Designing a minibinder against an ACT domain protein

A phenylalanine, flanked by leucines and isoleucines where a helix meets a strand, marked the modelled binding site on the target, an ACT domain-containing protein from a Gemmatimonadota bacterium.

Target sequence: MIARYRLSALMENSSALLLRFFACLVRHRIEILGIACTNPAGSPVYEMELSVRADADHVRRAVKQIGAFVGVVEIDYRMEEDDAPQVPSSRGGS

Starting minibinder, 90 residues: RRRRRRRWRERRRERERFFSSWERIKGNIKVIYILLRALANEVDNEEVRELVSKFGEAVRAYEAGDKEKVQELLTEVFKLLLKIIKKVFQ

Backbone model:
């Protein structure tokens, strides 16, 4: 099932890691629709937001692999809703 | 620790609101520039030279404020960049 996803990542400011990150996405047939990158002043890390179109299983596998990379602090994803960017019923954590 | 991760996730909407389409274009240029420098150190061929030329056009469109042209050019640059990355890192 192909859908749009939003990937959010926090990773080291390393060109080698960035190349590996994008190579992993391409290898899993993830179509990148857009990116936004932020590097807070003096921070050794990038905050990455990506909009992608891909099969759900491919995104899950890619995110799992990327999360295991040395230098990736955090990565998660969620499905983008075409009509509802809001989160209508998220559970408040404990 | 867990509270920090939850706050990072919860602040995602704020981060998305700060990324207007113009800020998104700026971020794309920055990431593409970093990747292009890294790639050019490893590969020098016609595809890389074409990529550098198109990226230059995109930067000039960005400086001119031509949003539609910048988006078109960055899309082409990104496609070429990802194609080359796949070949180099297969």
């Amino acid at each position: 099932m192909i859908a749009r996803y939003r990937l959010s990542a926090l990773m080291e400011n390393s060109s080698a890691l960035l190349l590996r990150f994008f190579a992993c996405l391409v290898r899993h047939r993830i179509e990148i629709l857009g990116i936004a990158c932020t590097n807070p002043a003096g921070s050794p890390v990038y905050e990455m937001e990506l909009s992608v179109r891909a099969d759900a299983d491919h995104v899950r596998r890619a995110v799992k692999q990327i999360g295991a990379f040395v230098g990736v602090v955090e990565i998660d994803y969620r499905m983008e809703e075409d009509d509802a960017p809001q989160v209508p019923s998220s559970r408040g954590g404990s | 620790r867990r509270r920090r991760r939850r706050r990072w996730r919860e602040r995602r909407r704020e981060r998305e609101r700060f990324f207007s389409s113009w800020e998104r274009i700026k971020g794309n240029i920055k990431v593409i520039y970093i990747l292009l420098r890294a790639l050019a150190n490893e590969v020098d061929n016609e595809e890389v030279r074409e990529l550098v030329s198109k990226f230059g056009e995109a930067v000039r469109a960005y400086e001119a404020g031509d949003k539609e042209k910048v988006q078109e050019l960055l899309t082409e640059v990104f496609k070429l960049l990802l194609k080359i990355i796949k070949k180099v890192f297969q």

All structures and binding outcomes here were computer predictions, not measurements.

At the start, the binder's second helix laid Val31, Leu35 and Ala38 across a patch including target Leu18, Leu19 and Phe22. Its fourth helix added Phe78, Leu82, Ile85 and Phe89. Each mutant was made from, and compared with, the working design, meaning the best one so far.

Mutant 1. E16Q, N28I and L35F came together. Binder Glu16 had no lasting contact, Asn28 hydrogen-bonded to the backbone of target Ile35, and Leu35 rested against target Leu18, Leu19 and Phe22. Predicted binding was far weaker. No reliable complex emerged, but isoleucine cannot make that side-chain hydrogen bond, and phenylalanine may have been too bulky.

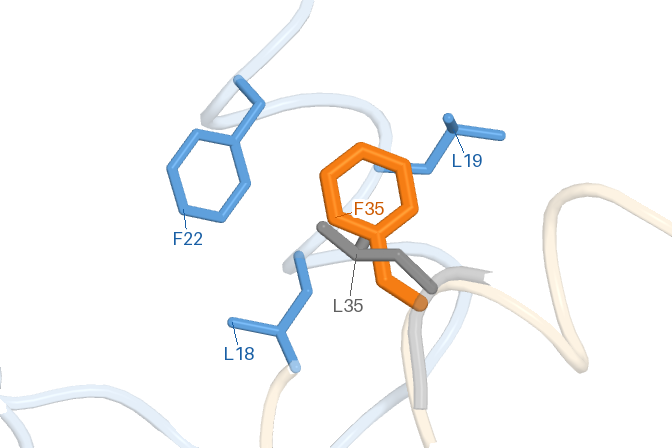
L35F beside target Leu18, Leu19 and Phe22, with the old side chain gray, the new one orange and target residues blue. Each close-up shows one of several predicted models, with close polar atoms joined by dashes; some don't hold up in repeat predictions, and the text doesn't count them.

Mutant 2. R2L changed a loop residue with no target partner, while V31L lengthened a second-helix side chain touching target Phe22, Ile35 and Cys37. The pair was predicted to be beneficial and entered the working design. Leu31 kept those contacts and added target Leu18, so its extra reach probably filled the hydrophobic patch better. Leu2 stayed out of contact.

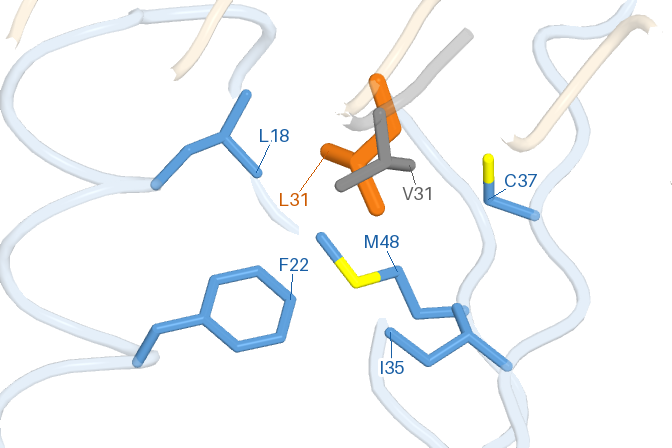
V31L among target Leu18, Phe22, Ile35, Cys37 and Met48.

Mutant 3. A38V enlarged a residue facing target Leu19, and I85V shortened one lying on target Leu19 and Ala23. The modelled interaction got much weaker, leaving no dependable structure to inspect. A branched valine may have crowded position 38, or trimming Ile85 may have loosened the fourth helix's grip.

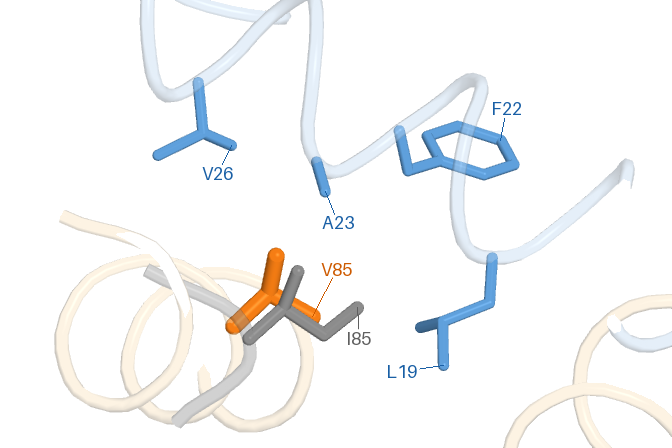
I85V near target Leu19, Phe22, Ala23 and Val26.

Mutant 4. R24I and Y33R both fell in the second helix, where Arg24 grazed target Ala36 and Tyr33 had no regular partner. Predicted binding improved, and both edits were kept. The binder repositioned, with Ile24 brushing target Ile35 and Arg33 making no lasting contact. An uncharged side chain may have suited this nonpolar stretch of strand, though such light contact explained little.

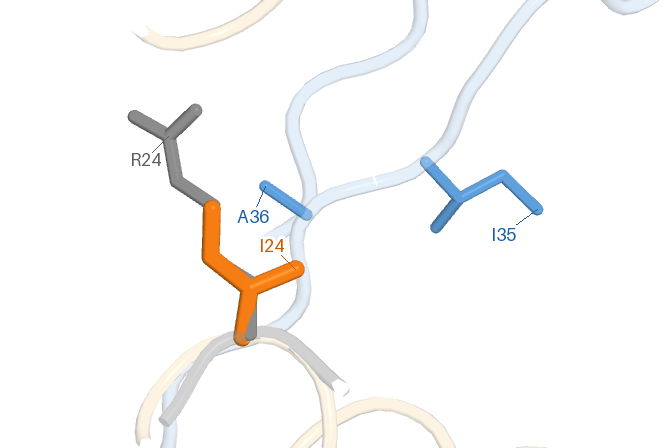
R24I next to target Ile35 and Ala36.

Mutant 5. R4E altered a loop residue outside the interface, and L82E replaced a fourth-helix leucine seated against target Val26 and Ile32. These edits were predicted to be highly damaging. Glu82 retained only Val26, and binder Phe78 also lost Ile32 as the binder moved. New contacts, including a salt bridge from binder Arg5 to target Glu74, did not compensate. Placing a charge against hydrophobic residues was the likely cost.

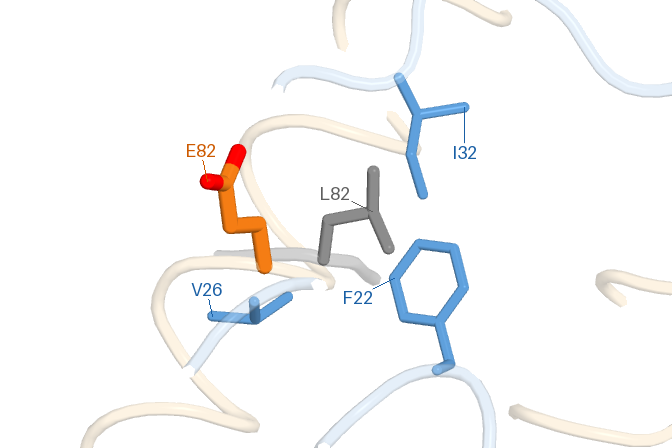
L82E with target Phe22, Val26 and Ile32.

Mutant 6. W8E and R12T in the first helix accompanied L35F. Trp8 had leaned on target Arg78, Arg12 had formed a salt bridge with target Asp83, and Leu35 had covered target Leu18, Leu19 and Phe22. Predicted binding was sharply reduced. Both first-helix contacts vanished, and although Phe35 kept the leucine's partners, binder Phe78 lost target Phe22. The larger ring may have displaced its neighbour, but its effect was not isolated.

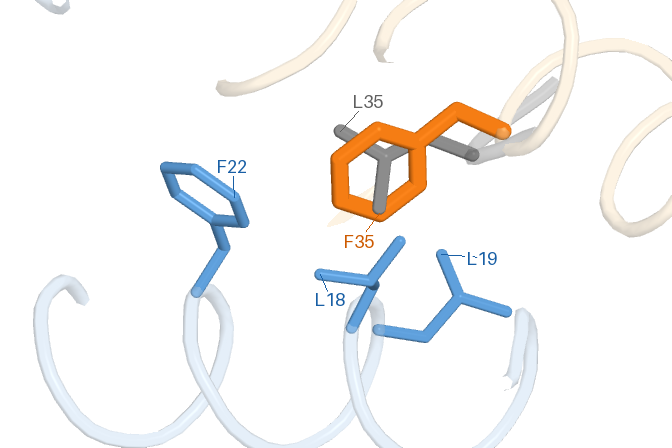
L35F against target Leu18, Leu19 and Phe22.

Mutant 7. W8D replaced the tryptophan resting on target Arg78, and R11I changed a first-helix residue with no partner. The combination was predicted to be neutral and was not adopted. Neither new residue held a contact. Trp8 therefore looked dispensable, turning suspicion for the previous result toward L35F or R12T.

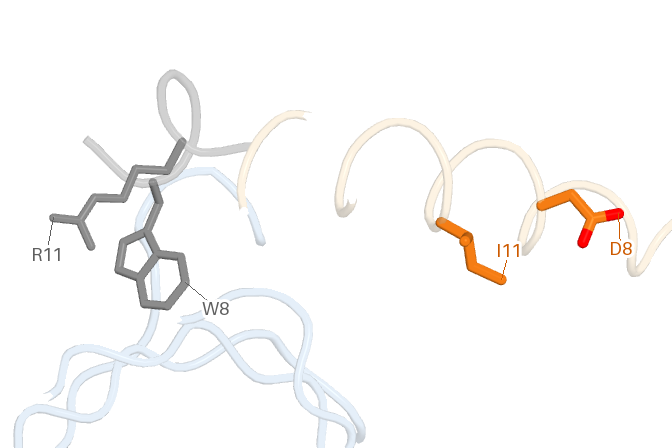
W8D and R11I, with the old binder laid onto the new pose and no target residue near enough to draw.

Mutant 8. L35D and L82W changed the leucine over target Leu18, Leu19 and Phe22 and the one over target Val26 and Ile32. The modelled interaction became far weaker, and the binder could not be placed with confidence. Burying an aspartate costs it contact with water, and tryptophan needs much more room than leucine; either could have been responsible.

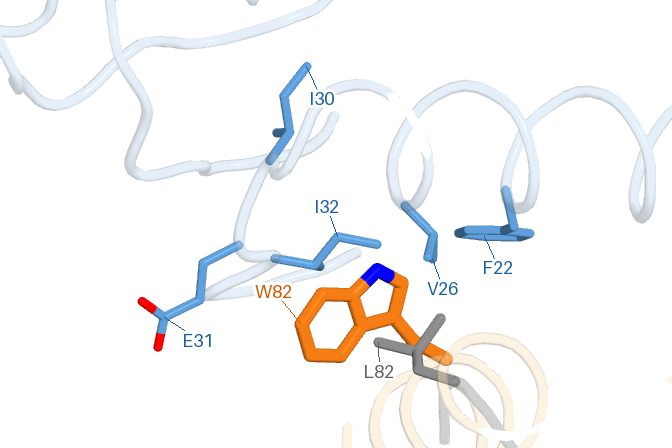
L82W near target Phe22, Val26, Ile30, Glu31 and Ile32.

Mutant 9. L39Y and E42W enlarged second-helix residues that skimmed target Leu19, while F78D replaced the ring lying against target Phe22, Ile32 and Ile35. This set was predicted to be strongly deleterious and gave no trustworthy pose. Exchanging a central aromatic ring for a charge was a plausible cause, although the added bulk could also have interfered.

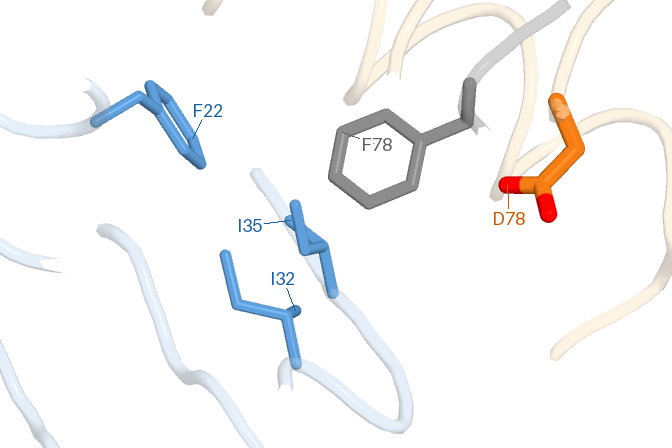
F78D, laid onto the earlier design's pose, with target Phe22, Ile32 and Ile35.

Mutant 10. R11Q changed a noncontacting residue, and L31I reshaped the leucine then touching target Leu18, Phe22, Cys37 and Met48. Predicted binding was weaker. Ile31 kept Leu18 and Cys37 and gained target Tyr46, but lost Phe22 and Met48. Like the original valine, isoleucine branches next to the backbone, a shape that seemed to fit here less well than leucine's.

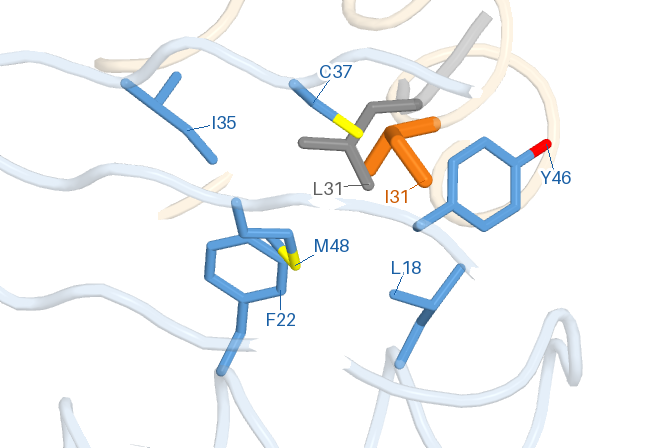
L31I among target Leu18, Phe22, Ile35, Cys37, Tyr46 and Met48.

Mutant 11. E16T, at a position without contacts, was paired with I34F, where the isoleucine met target Ser15, Leu18 and Tyr46. Together they reduced predicted binding. Phe34 traded Tyr46 for target Ser14, Thr16 grazed target Arg6 and Glu49, and binder Leu31 lost target Met48. A large ring at this edge may have nudged the second helix out of place.

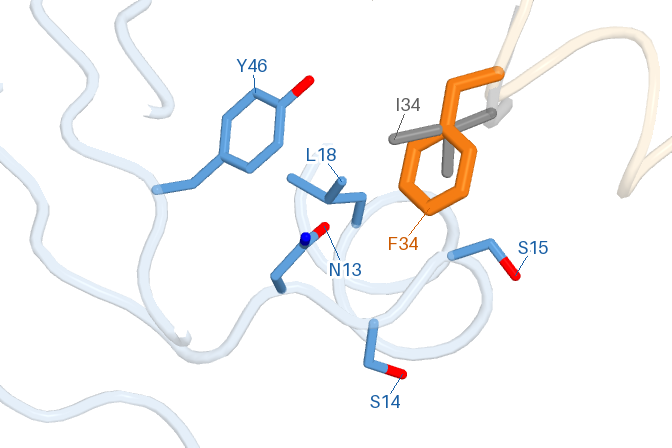
I34F beside target Asn13, Ser14, Ser15, Leu18 and Tyr46.

Mutant 12. E14I, F18Q and I34S were combined. Binder Glu14 had no partner, Phe18 lay along target Gly34, Ile35 and Ala36, and Ile34 touched target Ser15, Leu18 and Tyr46. The modelled interaction got stronger, making this the working design. Ile14 and Gln18 held no contacts and Ser34 kept only Ser15, while binder Lys30 reached target Asn39 and Phe78 lost target Ile32. A smaller residue at 34 may have let the helix settle, but the contacts did not clearly explain the gain.

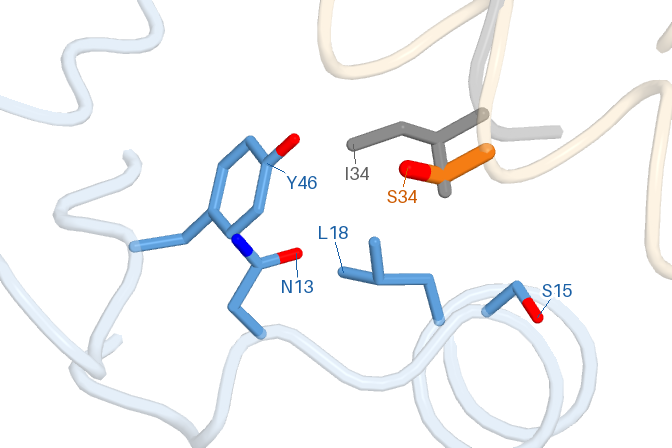
I34S beside target Asn13, Ser15, Leu18 and Tyr46.

Mutant 13. K30Q, A38H and F78M all lay in the interface. Lys30 had hydrogen-bonded with target Asn39 and Tyr46, Ala38 had faced target Ser15 and Leu19, and Phe78 had touched target Phe22 and Ile35. Predicted binding was greatly reduced. Gln30 only brushed its partners, Met78 lost Phe22, and His38 added target Ala16 while binder Ser34 left Ser15. Lost hydrogen bonds, poorer packing and crowding could each have contributed.

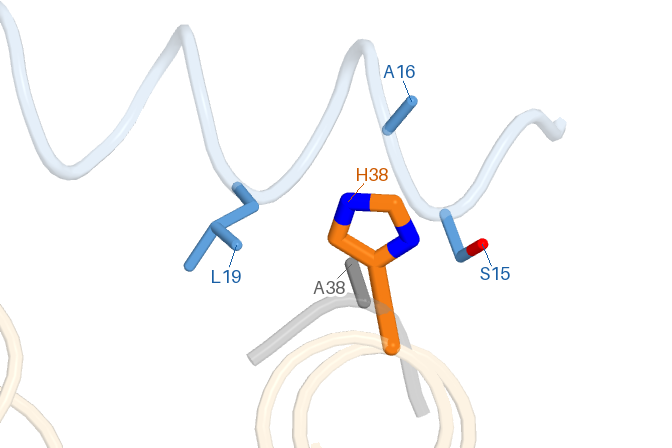
A38H with target Ser15, Ala16 and Leu19.

Mutant 14. R9A and R13Q came with N28Q. Arg9 had a salt bridge to target Asp76, Arg13 had no partner, and Asn28 hydrogen-bonded to the target backbone at Ile35 and Cys37. Predicted binding was essentially unchanged, so the working design stood. The salt bridge disappeared, suggesting it mattered little. Gln28 kept the bond to Ile35, so a longer amide apparently could still engage the strand.

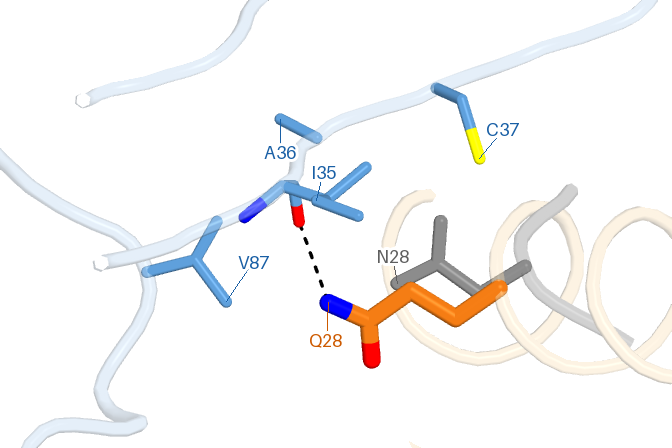
N28Q near target Ile35, Ala36, Cys37 and Val87.

Mutant 15. E10M and R15H changed first-helix residues that then lacked persistent contacts. They were predicted to be tolerated, without a gain, and were not kept. His15 hydrogen-bonded to target Arg6 and binder Phe78 regained target Ile32, while binder Lys30 lost its packing against target Tyr46. These changes may have been minor or offset one another.

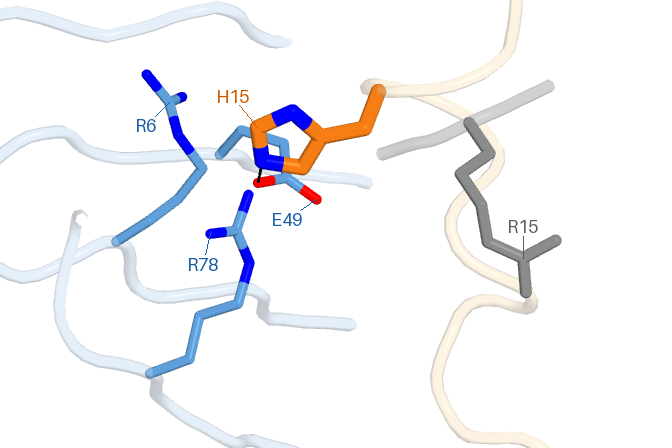
R15H with target Arg6, Glu49 and Arg78, the old binder laid onto the new pose.

Mutant 16. R37E reversed a second-helix charge that lightly touched target Ser15, and L81I altered a fourth-helix residue with no target partner. The pair was predicted to be advantageous and was carried forward. Neither gained contacts itself, but the binder shifted so that Leu82 reached target Phe22 and Ile85 reached target Val26. The benefit was probably indirect, through better seating of the fourth helix.

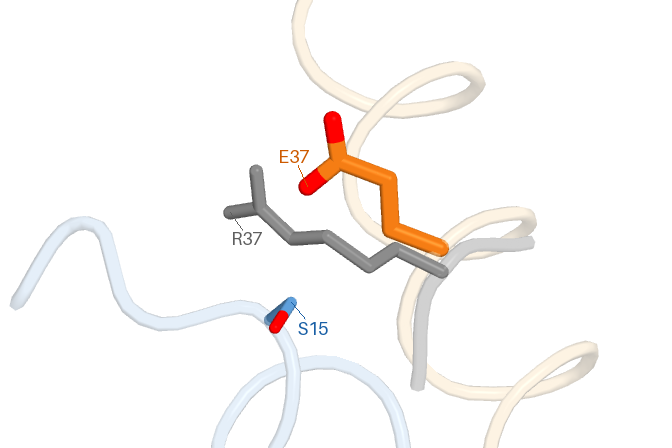
R37E next to target Ser15.

Mutant 17. E10M and R17G in the first helix joined V70A in the fourth; none of the old residues had a stable target contact. The modelled interaction got weaker. The replacements made none either, so contacts offered no explanation. Glycine tends to destabilize helices, and alanine might have loosened the binder's own packing.

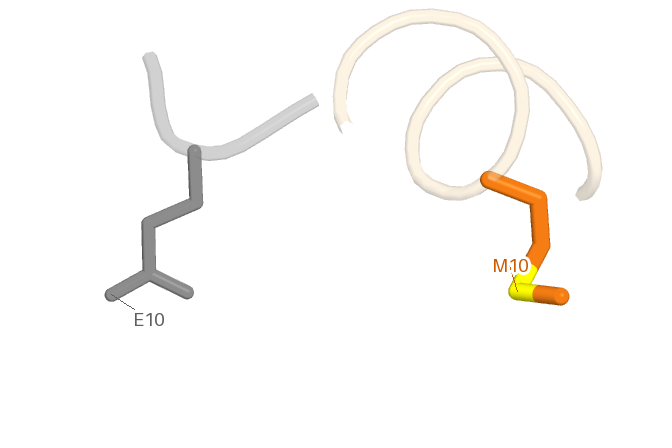
E10M, with the old binder laid onto the new pose and no target residue close enough to show.

Mutant 18. R15H replaced an arginine that now sat against the like-charged target Arg6, and L80R changed a noncontacting fourth-helix leucine. Predicted binding stayed about the same, and neither edit was retained. His15 grazed target Glu47, while binder Trp8 met target Leu10 and Glu74. Relieving the apparent charge repulsion seemed to bring little.

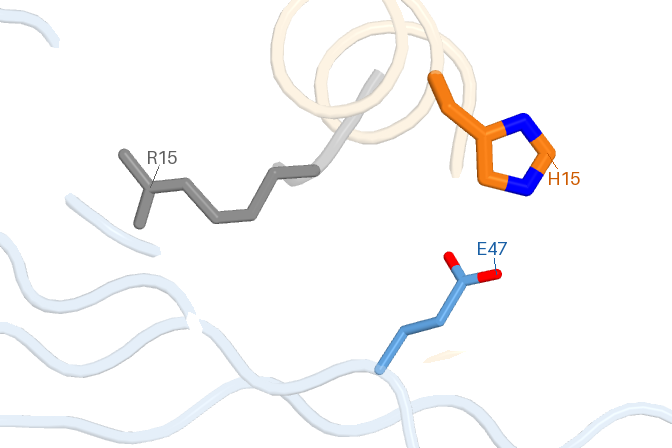
R15H near target Glu47, with the old binder laid onto the new pose.

The best design overall was mutant 16, carrying R2L, E14I, F18Q, R24I, V31L, Y33R, I34S, R37E and L81I. Its predicted binding was far stronger than the starting design's, and its interface was modelled with confidence.

Final sequence: RLRRRRRWRERRRIRERQFSSWEIIKGNIKLIRSLLEALANEVDNEEVRELVSKFGEAVRAYEAGDKEKVQELLTEVFKLILKIIKKVFQ

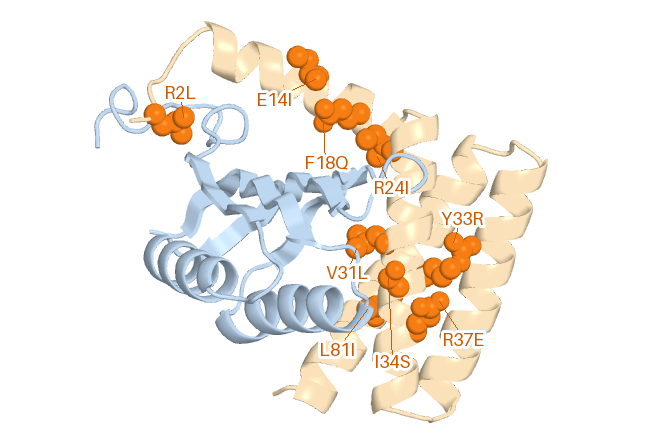
The final complex, with the target pale blue, the binder pale orange and side chains that differ from the start as orange spheres.

The predictions favored a closely fitted hydrophobic surface around target Phe22. On the binder's second helix, that meant leucine at 31 rather than valine or isoleucine, leucine at 35, and a small alanine at 38 facing target Leu19. On the fourth helix, Phe78 and Leu82 covered target Phe22 and Ile32, while Ile85 and Phe89 covered target Leu19 and Ala23. At the rim, the favored designs had an amide at 28 to hydrogen-bond with the target strand, lysine at 30 beside target Tyr46, and a small serine at 34. First-helix contacts from Trp8, Arg9 and Phe18 appeared expendable.

The predictions disfavored mutants with acidic residues at binder positions 35, 78 or 82, extra bulk at 34, 35 or 38, or edits likely to loosen the helices. Because every mutant combined edits, each of these preferences remained an inference.